An aspartate in a surface loop of the target is the most distinctive residue of this site, with two arginines and another aspartate facing it from the starting nanobody. The target is a DUF6294 domain-containing protein from Arachidicoccus sp. BS20, possibly just one domain of it. Every structure and change in binding described here is a computer prediction rather than an experimental observation.

Target sequence: MPHKSFAFQEIRKGDCTIFSGATFTLYANGAINWRCNIKSSDSGDEWDGYIICYNANNVELWREHFHFDIHDGNVIKRWDETRKPDTKKAHSFNEANRIVFTCNC

Starting nanobody: QVQLVESGGGLVQAGGSLRLSCAASGFLSNVDRMAWYRQAPGKEREWVAAINVIRGSRRYADSVKGRFTISRDNAKNTVYLQMNSLKPEDTAVYYCNVRERISDTVNRDYWGQGTQVTVSA

The two are predicted to dock like this:
Amino acid sequence: MPHKSFAFQEIRKGDCTIFSGATFTLYANGAINWRCNIKSSDSGDEWDGYIICYNANNVELWREHFHFDIHDGNVIKRWDETRKPDTKKAHSFNEANRIVFTCNC
Amino acid sequence: QVQLVESGGGLVQAGGSLRLSCAASGFLSNVDRMAWYRQAPGKEREWVAAINVIRGSRRYADSVKGRFTISRDNAKNTVYLQMNSLKPEDTAVYYCNVRERISDTVNRDYWGQGTQVTVSA
């Protein structure tokens, strides 16, 4: 299936780290995958934010809310989440150009 | 200078309840998390519960889930821990923790002096 993959460098917010090598994948049918290794130095923390897709003119095509509970502090966890096909994302697949992960922890 | 003062500890029989309070003195402008930790003799300090000030979400260690409730006063930098169905294994010094966001990547932690909770069989 046709897809577009986007790689991310390390992301730091507060006590939280998403390690370098995180990836986001958009499939032609509008399915998406987010995959990273993540840690907080605090137990009972949470990562909350949006993945936002833009076209080449920096016009927002869509956004998805993402949330991850970081139960155990100072333990690296894998966050691997797939969302089912979506007609809106499928319609904008050819235009999709840039992915931004805006978040707080 | 900021100081946190815990209160509400004491001696209680197993199955009993206690309510801990933690009040901040001094100025805190950007609190984003409040939490309770505990330390039993000979053990490392362990996390008990946390509340996210911005989102309002609450998190608990597995050992206390369903028995303990964290809450805060939205108008104050005050955090509470309601402890129900207490067990001897809950015996510890309980510490309040307040997290201040200094910048996008830097937090500052404040700790109280602790309050003793003793649960007798």

Numbering runs sequentially along each chain and follows no antibody scheme. The aspartate in question is target D42, part of an acidic surface that includes D15, D45, E46, D48 and D69. All three CDRs reach the site, and framework W47 rests on target S43, G44 and H71. Each mutant is made from and compared with the parent sequence, meaning the best design up to that point.

The first mutant changes R to K at position 99, in CDR3, where the arginine forms salt bridges with target D15, D42 and D45. Predicted binding is weaker, and the model cannot place the mutant with confidence. Charge alone is probably insufficient: arginine's broad guanidinium group can serve several carboxylates more readily than lysine's compact amine.

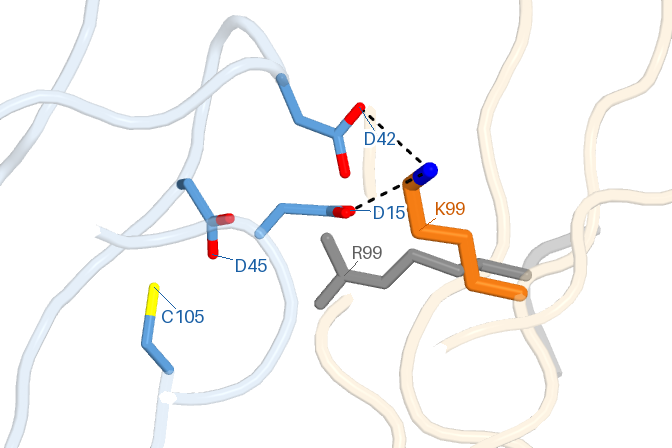
R to K at position 99 beside target D15, D42, D45 and C105, with the old side chain gray, the new one orange and the target's residues blue. Throughout, dashed lines are the polar contacts of just the one model drawn; the discussion ignores those that don't recur across predictions.

Farther along CDR3, the mutation T to S at position 105 alters a threonine that lies against target R12. This mutant is inferior by the score and has no dependable binding pose. Serine keeps the hydroxyl but lacks the methyl branch, which may contribute to packing or to the shape of the loop.

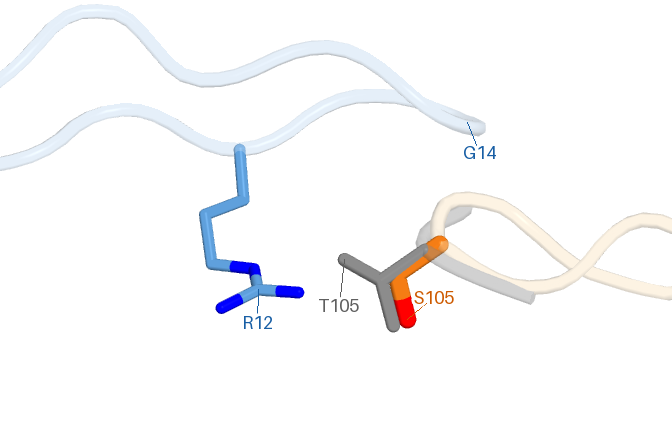
T to S at position 105, with target R12 and G14.

In CDR2, R to K at position 55 replaces an arginine that packs against target E46 and D48 and pairs with the charge of E46. The predicted effect is negative. No reliable complex emerges, but arginine's longer reach and flat end may suit these strand residues better.

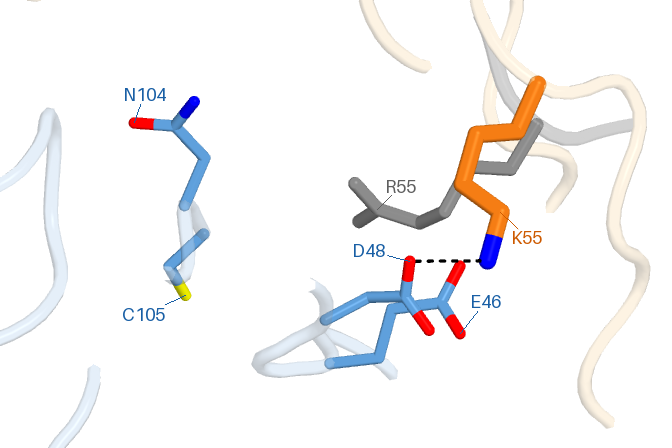
R to K at position 55, shown with target E46, D48, N104 and C105.

The next mutation is R to H at position 101. This CDR3 arginine hydrogen bonds to target N104 and to the backbone of C105, at the end of the target chain. The substitution is predicted to be damaging and leaves the pose uncertain. A short ring plausibly cannot deliver a hydrogen bond as far away.

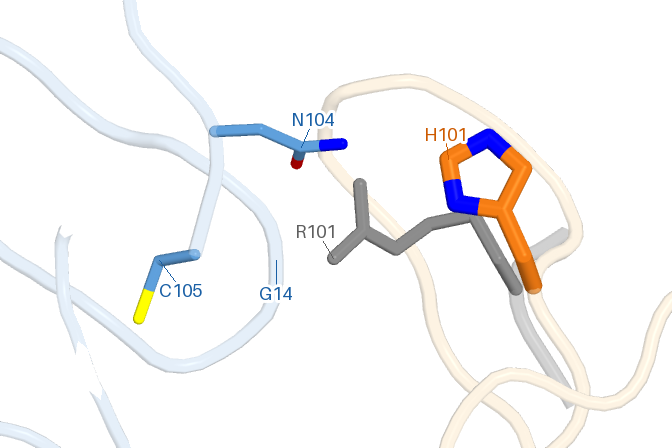
R to H at position 101, overlaid on the parent's pose near target G14, N104 and C105.

One mutant combines R to K at position 99 with R to K at position 108. The former arginine bridges target D15, D42 and D45, while the latter, also in CDR3, has no consistent partner. Together they give weaker predicted binding and no well-defined pose. Lysine at 99 is unfavorable by itself, so this says little about position 108.

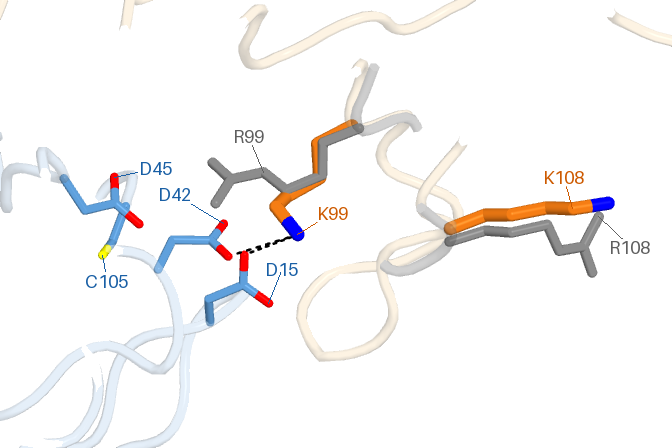
The mutant with R to K at positions 99 and 108, viewed at target D15, D42, D45 and C105.

Back in CDR2 comes R to K at position 59. The arginine packs on target G44 and D69, forms salt bridges with E46 and D69, and hydrogen bonds to H67. The mutant is superior by the score and becomes the parent sequence. Lysine retains the salt bridges and the G44 contact, but gives up the H67 bond and the packing on D69. These contacts do not explain the gain, though they suggest that charge matters more here than the guanidinium group.

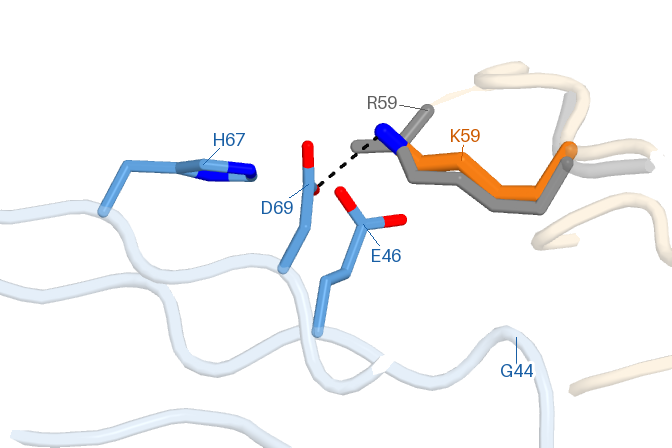
R to K at position 59, among target G44, E46, H67 and D69.

With K59 in the nanobody, R to Y at position 99 puts an aromatic ring in place of the arginine serving target D15, D42 and D45. The predicted effect is strongly negative, and the model settles on no convincing pose. A bulky, neutral tyrosine would presumably leave the clustered acids without their countercharge.

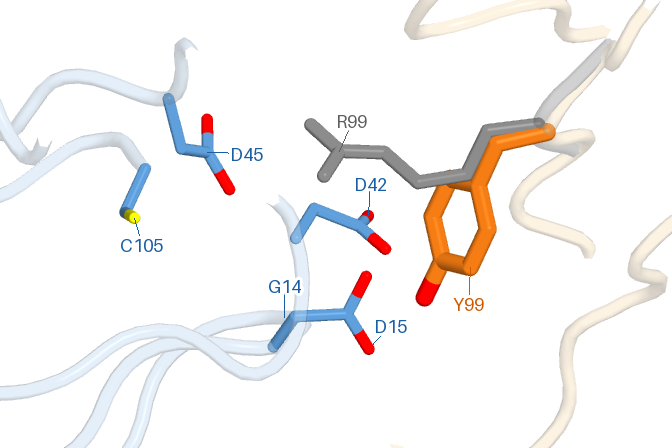
R to Y at position 99, laid onto the parent's pose with target G14, D15, D42, D45 and C105.

Another mutant pairs N to V at position 52 with D to V at position 104. In CDR2, N52 only grazes target E46. In CDR3, D104 forms a salt bridge with target K13 and a backbone-to-backbone hydrogen bond with G14. Predicted binding is much weaker, with no trustworthy pose. Removing the partner of K13 is a likely cause, but valine beside E46 could also be costly, and the two effects cannot be separated.

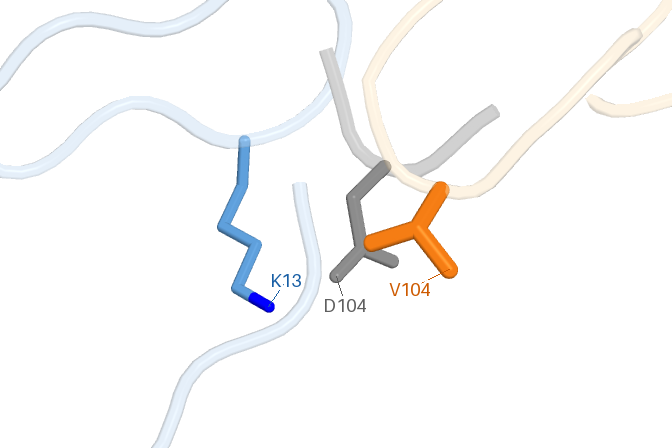
D to V at position 104, superimposed on the parent's pose beside target K13.

In CDR1, R to H at position 33 affects an arginine that rests on target D42 and hydrogen bonds to the backbone of S43. This is predicted to be highly damaging. The mutant cannot be docked with confidence, perhaps because histidine, shorter and mostly neutral, is a poor match for this acidic loop.

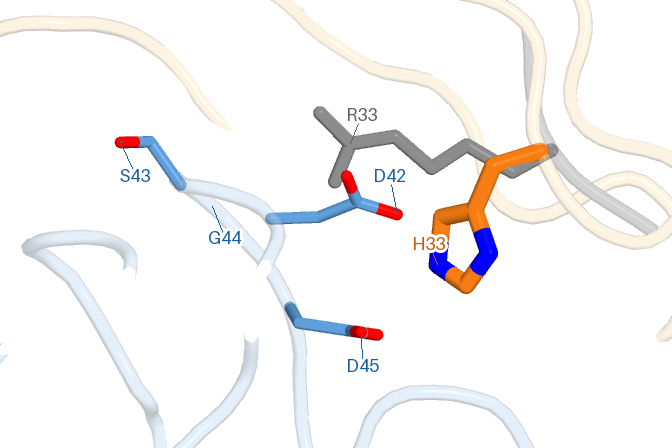
R to H at position 33, overlaid on the parent's pose with target D42, S43, G44 and D45.

The mutation D to K at position 109 reverses the charge of a CDR3 residue lying near the similarly charged target D42. It is predicted to be advantageous and enters the parent sequence. The lysine forms salt bridges with target D15 and D42, so the benefit probably comes from exchanging repulsion for attraction.

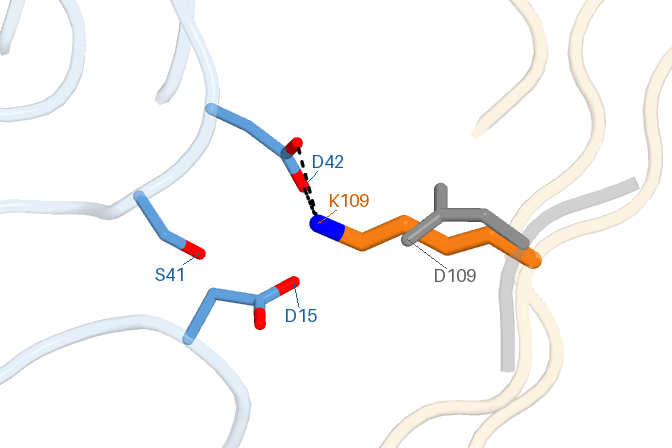
D to K at position 109, facing target D15, S41 and D42.

Next, K to N at position 109 substitutes a neutral amide for the lysine paired with target D15 and D42. The result is inferior by the score. Asparagine makes no lasting contact with the target, suggesting that the lysine's salt bridges have value beyond the mere removal of an acid.

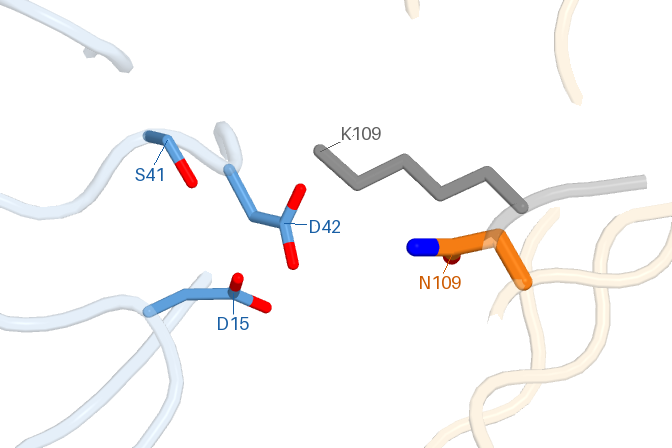
K to N at position 109, with target D15, S41 and D42.

With R to H at position 55, a ring replaces the CDR2 arginine that packs on target E46 and D48 and forms a salt bridge with E46. Binding is predicted to be far weaker. Histidine still touches D48 but no longer engages E46. Taken with the lysine result, this suggests that the position needs both arginine's charge and its shape.

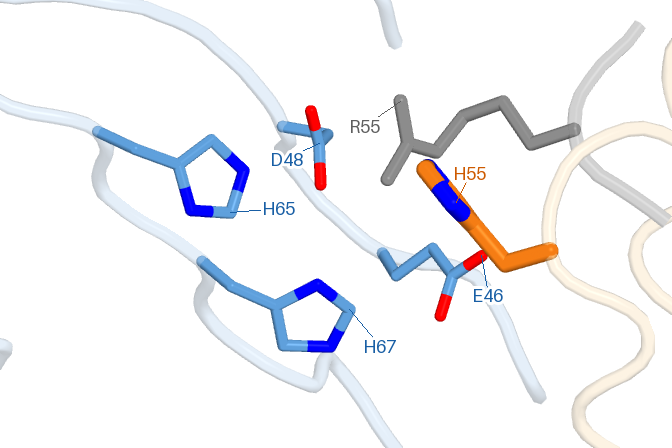
R to H at position 55, near target E46, D48, H65 and H67.

The mutation K to E at position 109 exchanges the lysine bridging target D15 and D42 for an acid. Its predicted effect is large and negative. Glutamate sits close to both aspartates and presumably repels them. Nanobody R33 gains a salt bridge with D42 while losing a hydrogen bond to the target's G44 backbone, a rearrangement that evidently does not compensate.

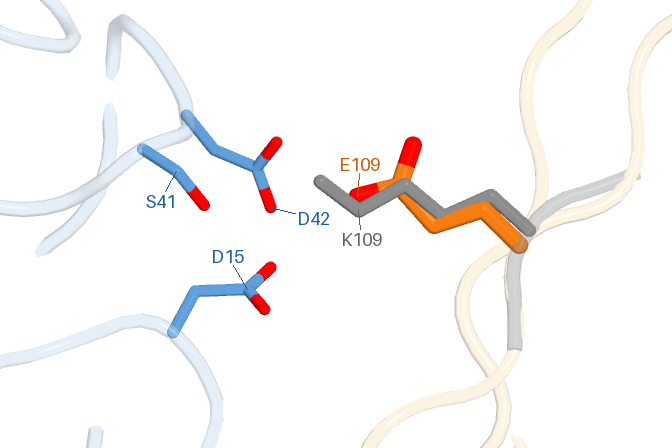
K to E at position 109, beside target D15, S41 and D42.

In CDR2, S to D at position 57 changes a serine that hydrogen bonds to target E46. The mutant is far inferior by the score, and its placement is unresolved. Aspartate would probably turn a hydrogen bond donor into a like charge next to the glutamate.

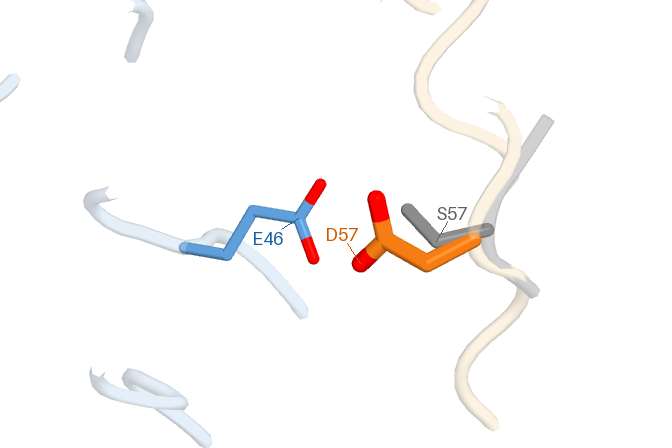
S to D at position 57, laid onto the parent's pose next to target E46.

The mutation R to M at position 99 brings a long, flexible, uncharged side chain to the spot where arginine meets target D15, D42 and D45. It is predicted to be severely damaging, and no credible pose is found. Methionine and tyrosine each cost their parent more than lysine does, which suggests that charge is the main requirement and arginine's geometry a further one.

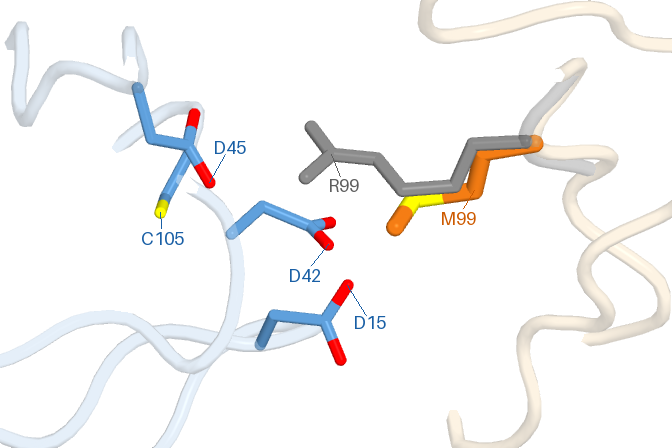
R to M at position 99, superimposed on the parent's pose with target D15, D42, D45 and C105.

Two mutations then come together, D to N at position 32 and R to T at position 58. In CDR1, D32 makes only glancing contact with target C105, and in CDR2, R58 has no steady partner. Predicted binding is stronger, and both join the parent sequence. N32 hydrogen bonds to the backbone of target N104, while T58 remains unengaged. Elsewhere, nanobody R55 gains packing on target H67, N107 gains a hydrogen bond to the target's C105 backbone, and K59 loses its salt bridge with target E46. A neutral amide may suit this acidic surface better than aspartate, but neither mutation is tested alone.

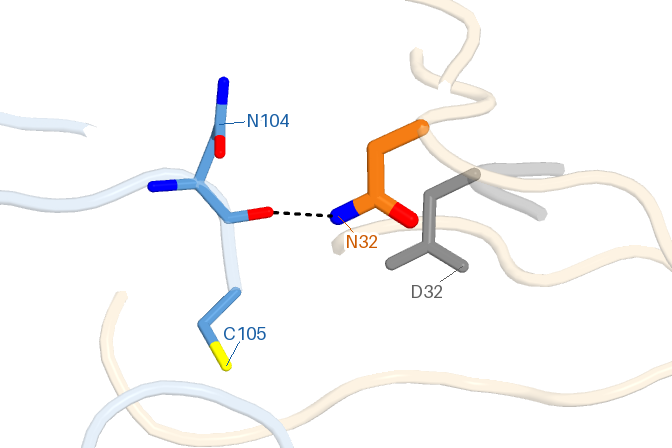
D to N at position 32, with target N104 and C105.

In CDR3, R to Y at position 101 replaces an arginine that now hydrogen bonds to the backbone of target C105. The predicted effect is negative. Tyrosine finds no stable contact, and nanobody N107 stops packing against target G14. As with histidine, a rigid ring seems unable to stand in for a long, flexible, charged donor.

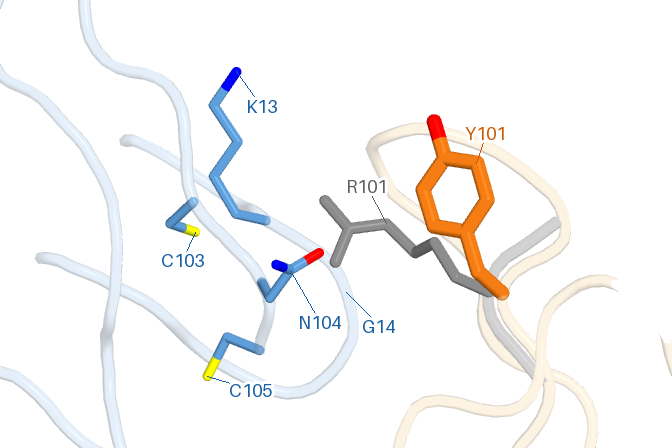
R to Y at position 101, near target K13, G14, C103, N104 and C105.

Also in CDR3, one mutant combines T to K at position 105 with N to T at position 107. T105 now just brushes target R12 and G14, whereas N107 packs on G14 and D15 and hydrogen bonds to D15 and the C105 backbone. The pair is inferior by the score. K105 lies against R12, and T107 keeps the G14 and D15 contacts but lacks the bond to C105. Nanobody R33 gains a salt bridge with target D42 and loses its bond to the G44 backbone. K59 regains its salt bridge with target E46 and its packing on D69, while R55 leaves H67. The lost hydrogen bonds or the lysine's nearness to positively charged R12 could account for the decline, so neither mutation can be singled out.

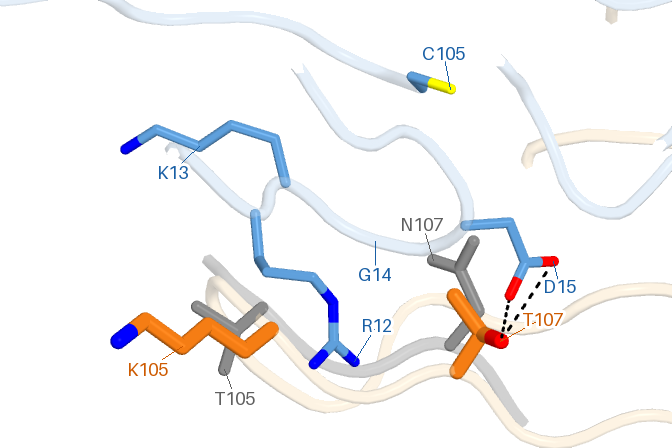
T to K at position 105 and N to T at position 107, with target R12, K13, G14, D15 and C105.

The best design overall carries D to N at position 32, R to T at position 58, R to K at position 59 and D to K at position 109. It is far superior to the starting nanobody by the score, and its interface is predicted with confidence.

Final nanobody: QVQLVESGGGLVQAGGSLRLSCAASGFLSNVNRMAWYRQAPGKEREWVAAINVIRGSTKYADSVKGRFTISRDNAKNTVYLQMNSLKPEDTAVYYCNVRERISDTVNRKYWGQGTQVTVSA

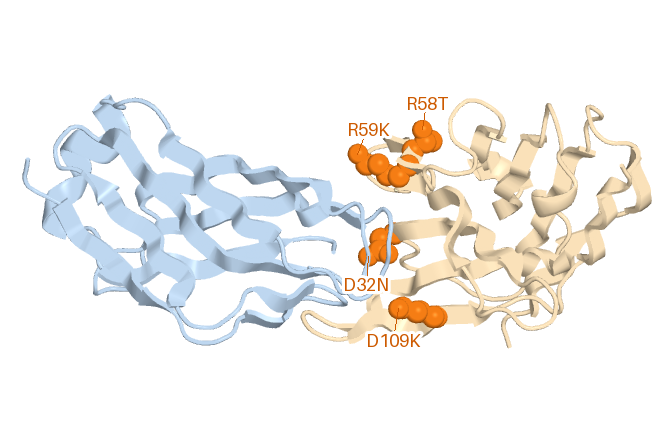
The whole final complex, with the target pale blue, the nanobody pale orange and the side chains that differ from the start as orange spheres.

The predictions favor a binder that meets this target's acids with well-placed positive charge. Around target D15, D42 and D45, that means arginine at nanobody position 99, lysine at 109 and arginine at 33, which also bonds to the loop backbone. Along target E46, D48 and D69, they favor arginine at 55, a small hydrogen bond donor such as serine at 57, and lysine at 59. Arginine and lysine are not interchangeable: the swap is favorable at 59 and unfavorable at 55 and 99.

At the end of the target chain, the favored design offers hydrogen bonds from arginine at 101 and asparagines at 32 and 107. It keeps an acid at nanobody position 104 for target K13, and threonine at 105 near target R12. The evidence for 32, 104 and 107 comes only from paired mutations, and the nanobody's W47 packing is untested. The predictions argue against acids at 57 or 109, neutral residues at 99 or 109, and rings in place of the arginines at 33, 55 and 101.